# Mutating a minibinder against a flavin reductase-like protein

The target is a flavin reductase-like domain-containing protein, and the sequence used here may represent just one domain of it.

Target sequence: MSFDDFTALVDSPVYVVTASADGQRAGCLVGFAGQCSLQPERFVVWLSTANHTYLVARQATVLAVHLLPQDHSLAERFGARCGADADKFDGLDWTEGPEGTPLLTDAVARFTGQILDRFDGGDHIGFLLAPLTVDANGGTPLSLHQTLDITAGHPA

Starting minibinder, 88 residues: SKERADALISRLRAMSNEDFLALHDELYDIYKRVSPEELLETFAERIGVEDVEGLFGSAESFKKLFEMHSGDPWLFKKALLIIARRQR

The site on the target combines an acidic patch at Asp4 and Asp5, a hydrophobic surface around Phe32, Leu144 and Leu148, and exposed backbone at Gly79 and Arg81. The binder meets it mainly with its fourth and fifth helices and the loop between them. All the structures and outcomes described here are computed predictions, and none has been measured. Each mutant is built on the current lead, initially the starting design, and compared with it.

## Serine 70 to tyrosine and arginine 86 to glutamine

Changing serine 70 to tyrosine and arginine 86 to glutamine gives a poorer predicted binder. In the binder's loop, Ser70 hydrogen-bonds to the backbone of target Gly79 and Arg81, whereas Tyr70 simply rests against Ala80 and Arg81. Binder position 86 only grazes the target either way. The lost hydrogen bonds are a plausible cause, although the two mutations are not separated.

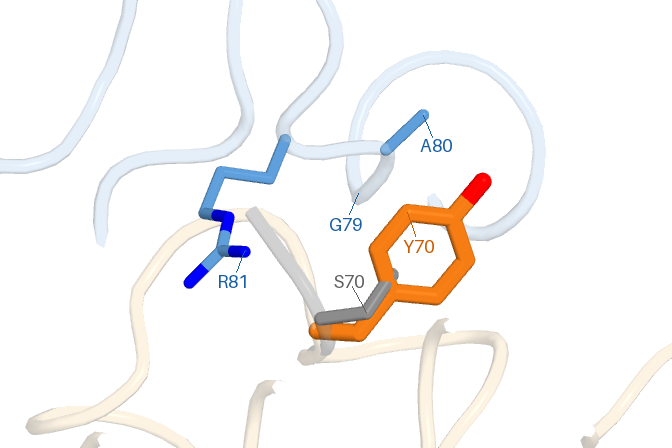
Serine 70 to tyrosine, with the old side chain gray, the new one orange, and target Gly79, Ala80 and Arg81 blue. Here and below, any dashes link polar atoms that lie close in one sampled model; the text follows the consensus of the predictions, so the two can differ.

## Glutamate 67 to threonine

Predicted binding is essentially unchanged by glutamate 67 to threonine. From the fourth helix, both side chains just brush target Gly79 and Ala80, so there seems little to lose by removing the charge.

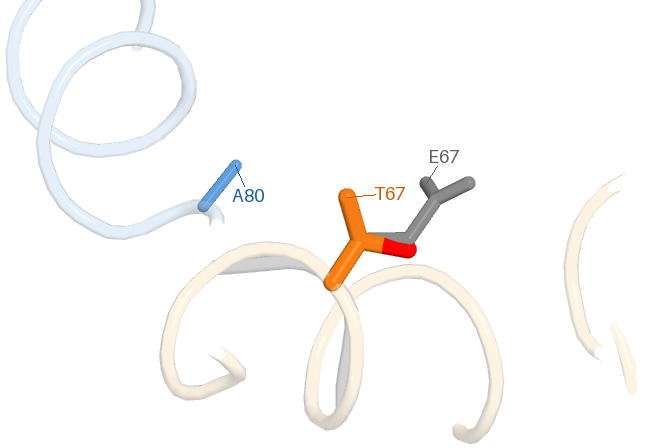
Glutamate 67 to threonine beside target Ala80.

## Lysine 64 to arginine

Mutating lysine 64 to arginine leaves the modelled interaction about as strong as before. The fourth-helix lysine skims target His154 and Pro155, while arginine forms a salt bridge with Glu76. Binder Ser61 gains a hydrogen bond to the backbone of target Ile150, and binder Arg13 loses its packing against Asp4. The starting design remains the current lead.

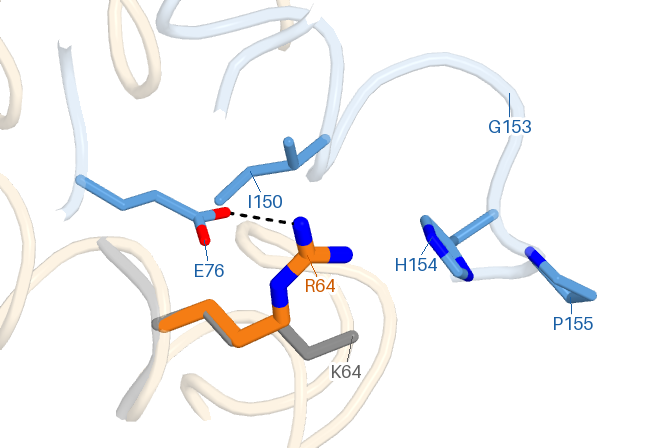
Lysine 64 to arginine with target Glu76, Ile150, His154 and Pro155.

## Serine 61 to asparagine and tryptophan 74 to phenylalanine

Together, serine 61 to asparagine and tryptophan 74 to phenylalanine bring no clear predicted gain or loss. On the fourth helix, Asn61 keeps serine's contact with target Ile150, adds a hydrogen bond to its backbone and reaches Thr151. On the fifth, the smaller ring at 74 retains target Asp123 but gives up His124, and binder Leu75 now meets target Gly31. Neither mutation is kept.

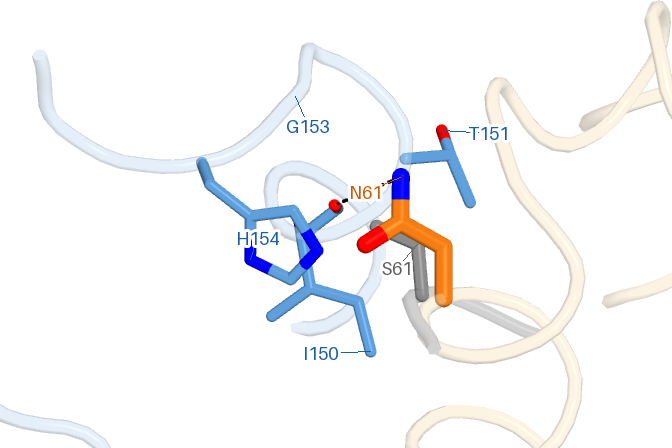
Serine 61 to asparagine near target Ile150, Thr151, Gly153 and His154.

## Serine 61 to asparagine

On its own, serine 61 to asparagine makes little difference to predicted binding. Where serine lies against target Ile150, asparagine only grazes Ile150 and Thr151. The previous mutant's hydrogen bond is absent, suggesting that it is not a dependable contact.

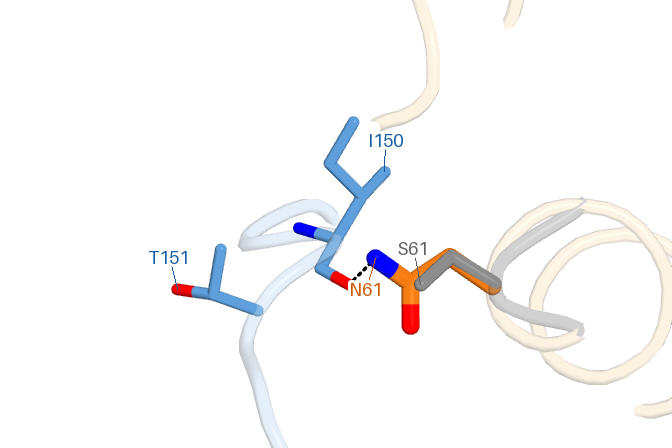
Serine 61 to asparagine beside target Ile150 and Thr151.

## Arginine 85 to lysine

With arginine 85 to lysine, the modelled interface improves, and this mutant becomes the current lead. Arg85, on the fifth helix, lies against target Asp5 and Ala8 and pairs its charge with Asp5. Lysine lies against Asp4 and Ala8 and forms salt bridges with both aspartates, although binder Arg13 stops packing against Asp4. Since the charge is the same, the gain probably reflects geometry: a compact ammonium group may fit between neighbouring carboxylates better than a broad guanidinium.

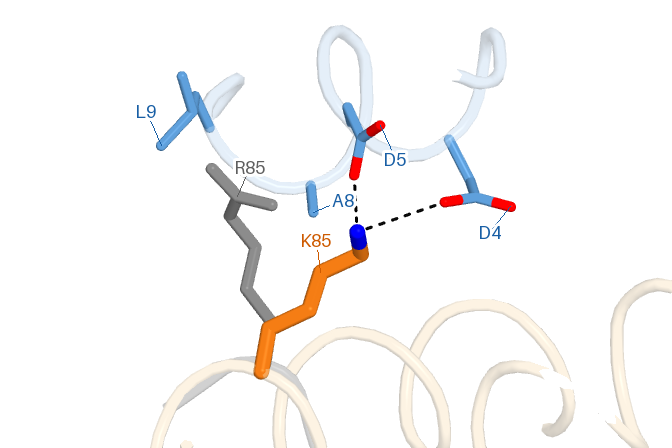
Arginine 85 to lysine with target Asp4, Asp5 and Ala8.

## Leucine 75 to valine and isoleucine 82 to methionine

Combining leucine 75 to valine with isoleucine 82 to methionine produces a predicted loss. Both sit on the fifth helix. Leu75 touches target Phe32 and Leu144, but the shorter valine reaches only Phe32. Met82 keeps isoleucine's contacts with target Ala8 and Leu148 and adds Leu144 and His145. Valine's poorer reach or methionine's flexibility could outweigh that wider coverage, but the pair cannot tell us which.

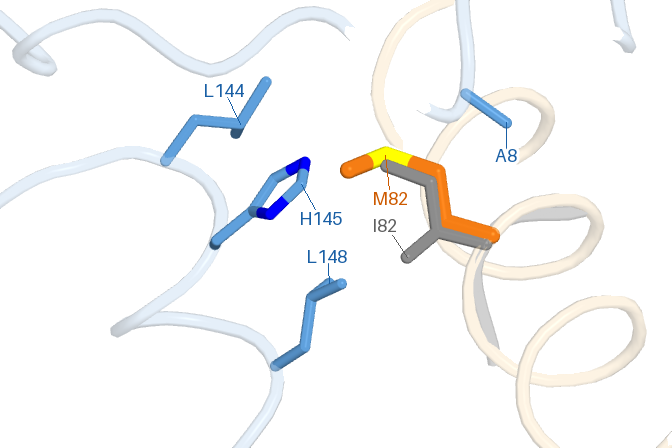
Isoleucine 82 to methionine among target Ala8, Leu144, His145 and Leu148.

## Lysine 64 to arginine

In the Lys85 background, lysine 64 to arginine has no appreciable effect on predicted binding. A glancing contact with target Ile150 gives way to a salt bridge with Glu76. If that pair is well exposed, its attraction may do little more than repay the cost of displacing water.

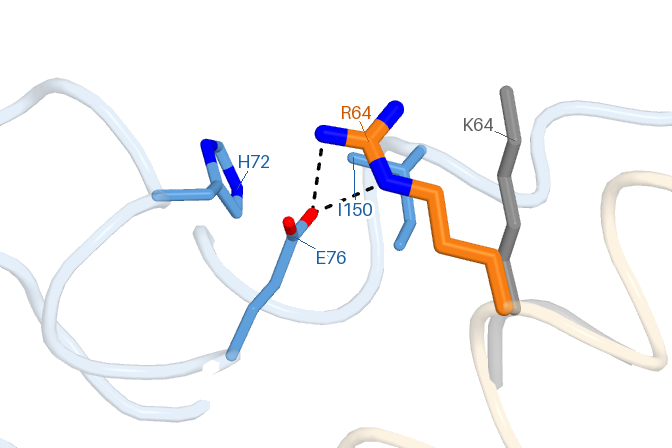
Lysine 64 to arginine near target His72, Glu76 and Ile150.

## Serine 61 to asparagine

The modelled interaction holds steady when the current lead receives serine 61 to asparagine. Asparagine settles against target Ile150 and Thr151, which serine only skims in this background, and binder Arg86 gains a salt bridge with target Asp149. The added contacts bring no evident benefit, and serine stays.

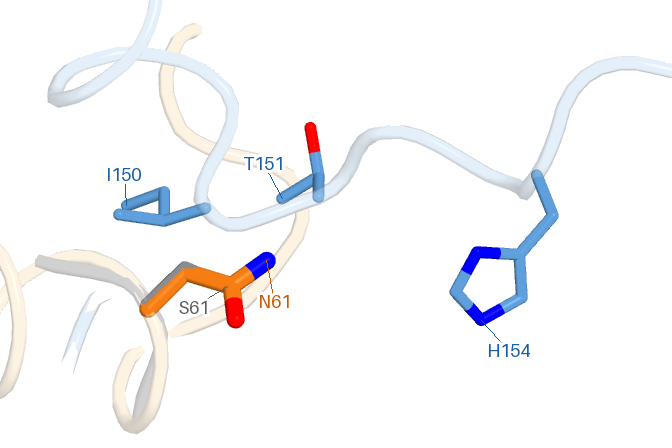
Serine 61 to asparagine with target Ile150, Thr151 and His154.

## Serine 70 to isoleucine and isoleucine 82 to methionine

Predicted binding is sharply reduced by serine 70 to isoleucine together with isoleucine 82 to methionine. In the current lead, Ser70 bonds to the target backbone at Gly79 and Arg81, and Ile82 sits against Ala8 and Leu148. The mutant cannot be placed reliably on the target, so its contacts are unknown. Met82 also appeared in a milder loss, which casts suspicion on a branched, nonpolar residue in the loop without proving it responsible.

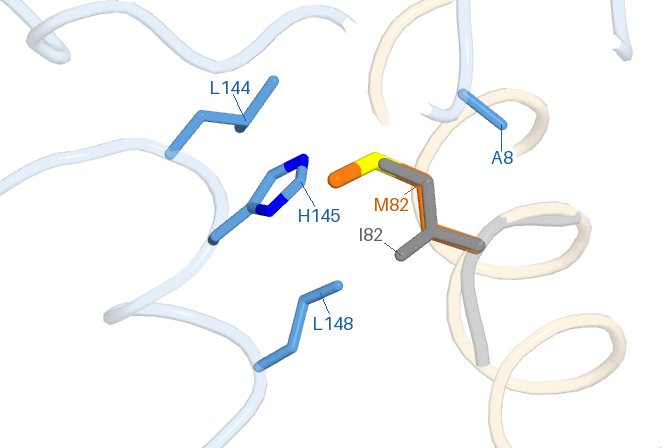
Isoleucine 82 to methionine with target Ala8, Leu144, His145 and Leu148.

## Arginine 13 to glutamate and methionine 68 to leucine

The modelled interface deteriorates with arginine 13 to glutamate and methionine 68 to leucine. Arg13, on the first helix, forms salt bridges with target Asp4 and Asp5. Glutamate hydrogen-bonds to target Ser2 but loses both bridges and puts a negative charge near Asp4. On the fourth helix, Leu68 keeps methionine's contacts with target Glu76 and Thr147 while trading His72 and Ala75 for Ile150.

New contacts elsewhere, including hydrogen bonds from binder His69 to target Thr147 and binder Arg86 to target His145, do not compensate. Charge reversal is the likelier cause, though leucine may contribute.

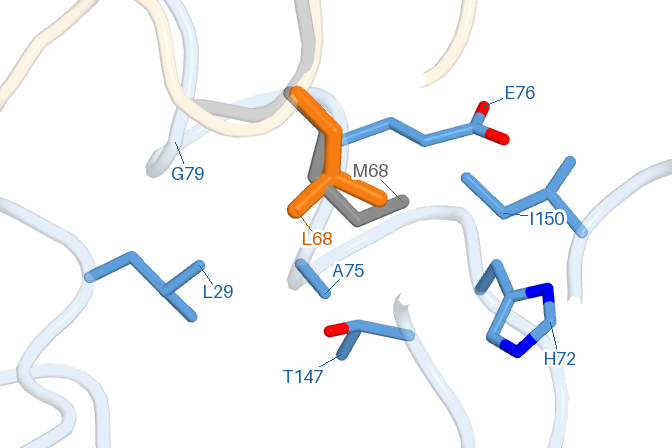
Methionine 68 to leucine among target His72, Ala75, Glu76, Thr147 and Ile150.

## Leucine 39 to histidine and tryptophan 74 to phenylalanine

The mutant carrying leucine 39 to histidine and tryptophan 74 to phenylalanine is a better predicted binder, and both mutations join Lys85 in the current lead. Position 39, on the third helix, has no consistent target contact before or after. Phe74 again keeps target Asp123 and releases His124, while binder Leu75 gains target Gly31 and binder His69 hydrogen-bonds to Thr147.

A smaller ring might let its neighbours settle closer. However, Phe74 brought no gain when paired with Asn61, so the contacts do not fully explain this result, and neither mutation can take sole credit.

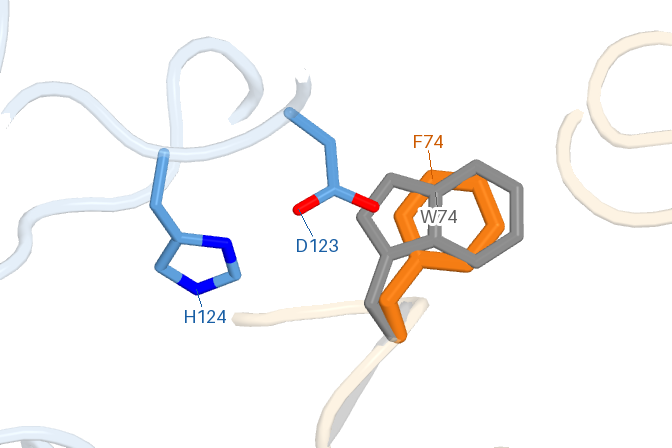
Tryptophan 74 to phenylalanine beside target Asp123 and His124.

## Lysine 64 to arginine

Adding lysine 64 to arginine to this lead leaves predicted binding much the same. Arginine preserves lysine's packing against target Ile150 and adds the Glu76 salt bridge. Meanwhile, binder Arg13 and Ser61 lose their packing against target Ser2 and Ile150, respectively, which may offset any benefit.

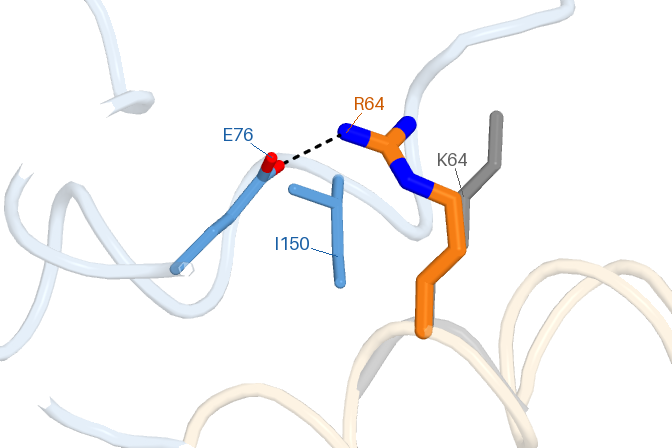
Lysine 64 to arginine beside target Glu76 and Ile150.

## Aspartate 72 to asparagine and isoleucine 82 to phenylalanine

The modelled interaction gets weaker with aspartate 72 to asparagine and isoleucine 82 to phenylalanine. In the binder's loop, Asn72 retains the hydrogen bond to target His124 but loses contact with Ser48. Phe82 keeps target His145 and Leu148 but exchanges Ala8 for Asp149, a less natural partner for a nonpolar ring.

Other contacts shift too: binder Pro73 leaves target Ala50, binder Leu75 reaches Leu148, and binder Met68 replaces Ser61 against target Ile150. This suggests a less comfortable seating of the binder, which either mutation could cause.

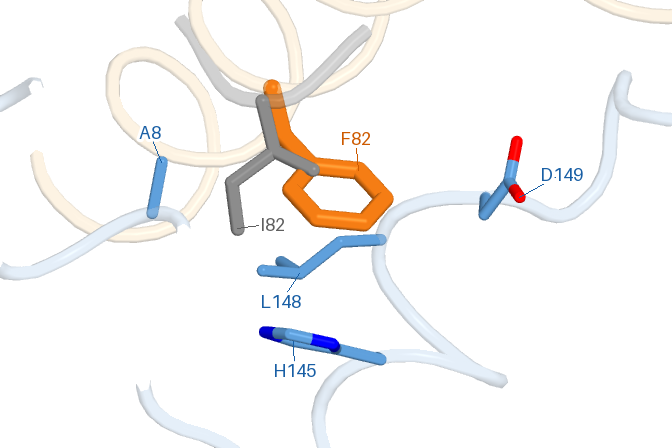
Isoleucine 82 to phenylalanine among target Ala8, His145, Leu148 and Asp149.

## Histidine 69 to phenylalanine

Changing histidine 69 to phenylalanine yields a predicted gain and is carried into the current lead. At the end of the fourth helix, histidine touches and hydrogen-bonds to target Thr147. Phenylalanine instead nestles against target Leu29, Leu144 and Leu148, and burying a nonpolar ring among these leucines probably repays the lost bond.

Binder Arg86 also gains a hydrogen bond to the backbone of target His145. The improvement comes even though binder Ser70 loses its backbone bond to Gly79 and binder Leu75 leaves Leu144, so neither contact appears indispensable.

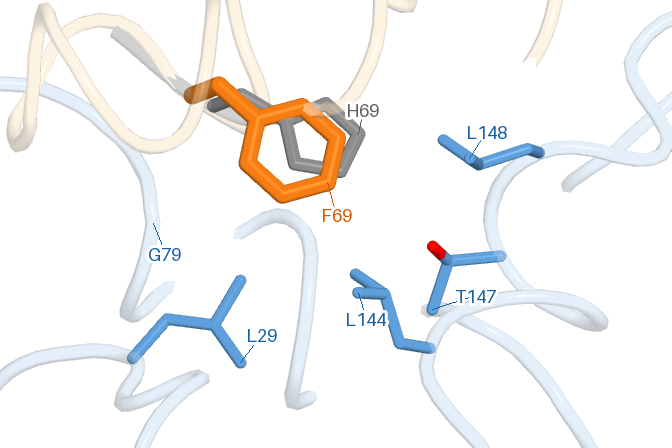
Histidine 69 to phenylalanine with target Leu29, Leu144, Thr147 and Leu148.

## Lysine 64 to arginine

With Phe69 in place, lysine 64 to arginine is neutral for predicted binding. Lysine has no persistent target contact here, whereas arginine pairs with target Glu76 and touches Ile150, and binder Ser61 reaches Thr151. The same salt bridge has now formed in several backgrounds without a clear advantage.

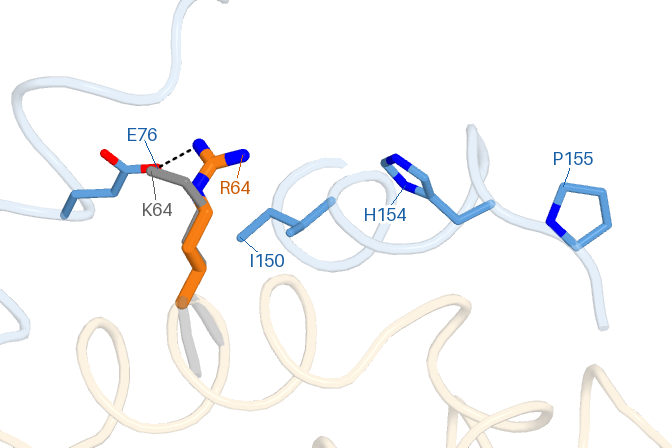
Lysine 64 to arginine near target Glu76, Ile150, His154 and Pro155.

## Glutamate 67 to threonine

The modelled interface is no better or worse for glutamate 67 to threonine. As before, either residue makes only fleeting contact with target Gly79 and Ala80, consistent with a position at the rim of the site.

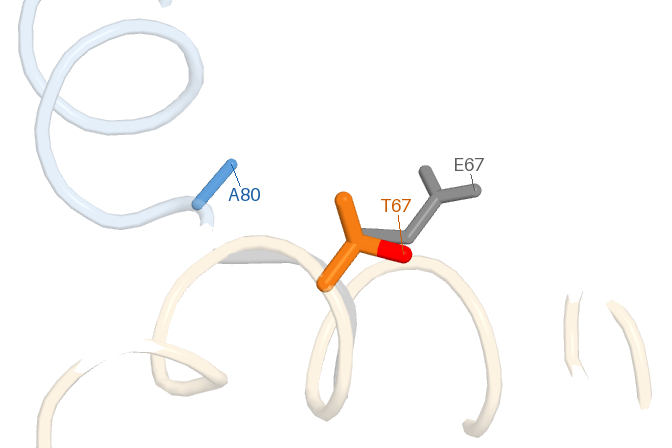
Glutamate 67 to threonine next to target Ala80.

## Serine 61 to isoleucine

Mutating serine 61 to isoleucine gives a comparable predicted binder, so the current lead stands. Both residues lie against target Ile150, and the larger hydrophobic side chain finds no additional partner.

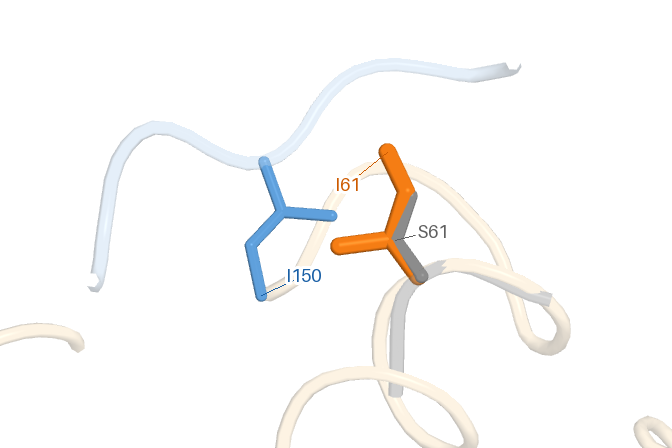
Serine 61 to isoleucine beside target Ile150.

## The resulting design and what the target wants

The best design overall carries leucine 39 to histidine, histidine 69 to phenylalanine, tryptophan 74 to phenylalanine and arginine 85 to lysine. It is a far better predicted binder than the starting design, and its interface is modelled with confidence.

Final sequence: SKERADALISRLRAMSNEDFLALHDELYDIYKRVSPEEHLETFAERIGVEDVEGLFGSAESFKKLFEMFSGDPFLFKKALLIIAKRQR

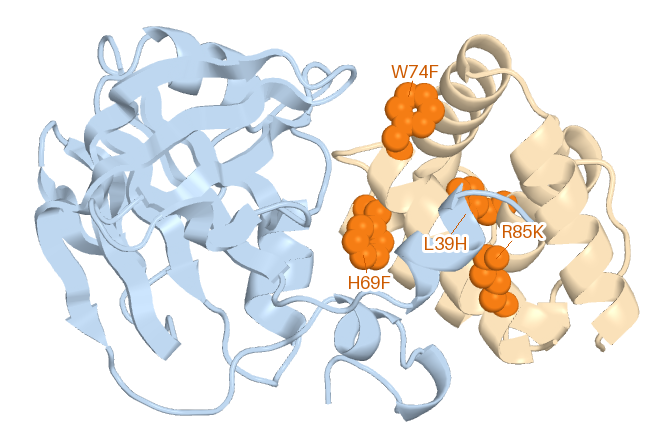
The whole final complex, with the target pale blue, the binder pale orange and the side chains that differ from the start as orange spheres.

The predictions favor positive charge facing target Asp4 and Asp5, supplied by binder Arg13 and by lysine in preference to arginine at 85. They also favor a nonpolar ring at binder position 69, against target Leu29, Leu144 and Leu148. Lys85 and Phe69 have the firmest support, since each helps as a single mutation. Binder Met68, Leu75 and Ile82 extend the hydrophobic packing, while Phe74 is favored only in combination with His39. In the binder's loop, the small residues Ser70, Gly71 and Asp72 provide hydrogen bonds to target Arg81, Asn51, Gly79 and His124.

The binder changes to avoid are an acid at 13, bulky residues at 70, and methionine or phenylalanine at 82. That evidence comes entirely from double mutants, so their partners, Leu68, Asn72, Val75 and Gln86, also warrant caution. Binder positions 61, 64 and 67 tolerate the substitutions tried but offer no predicted gain, even when they add a hydrogen bond or a salt bridge.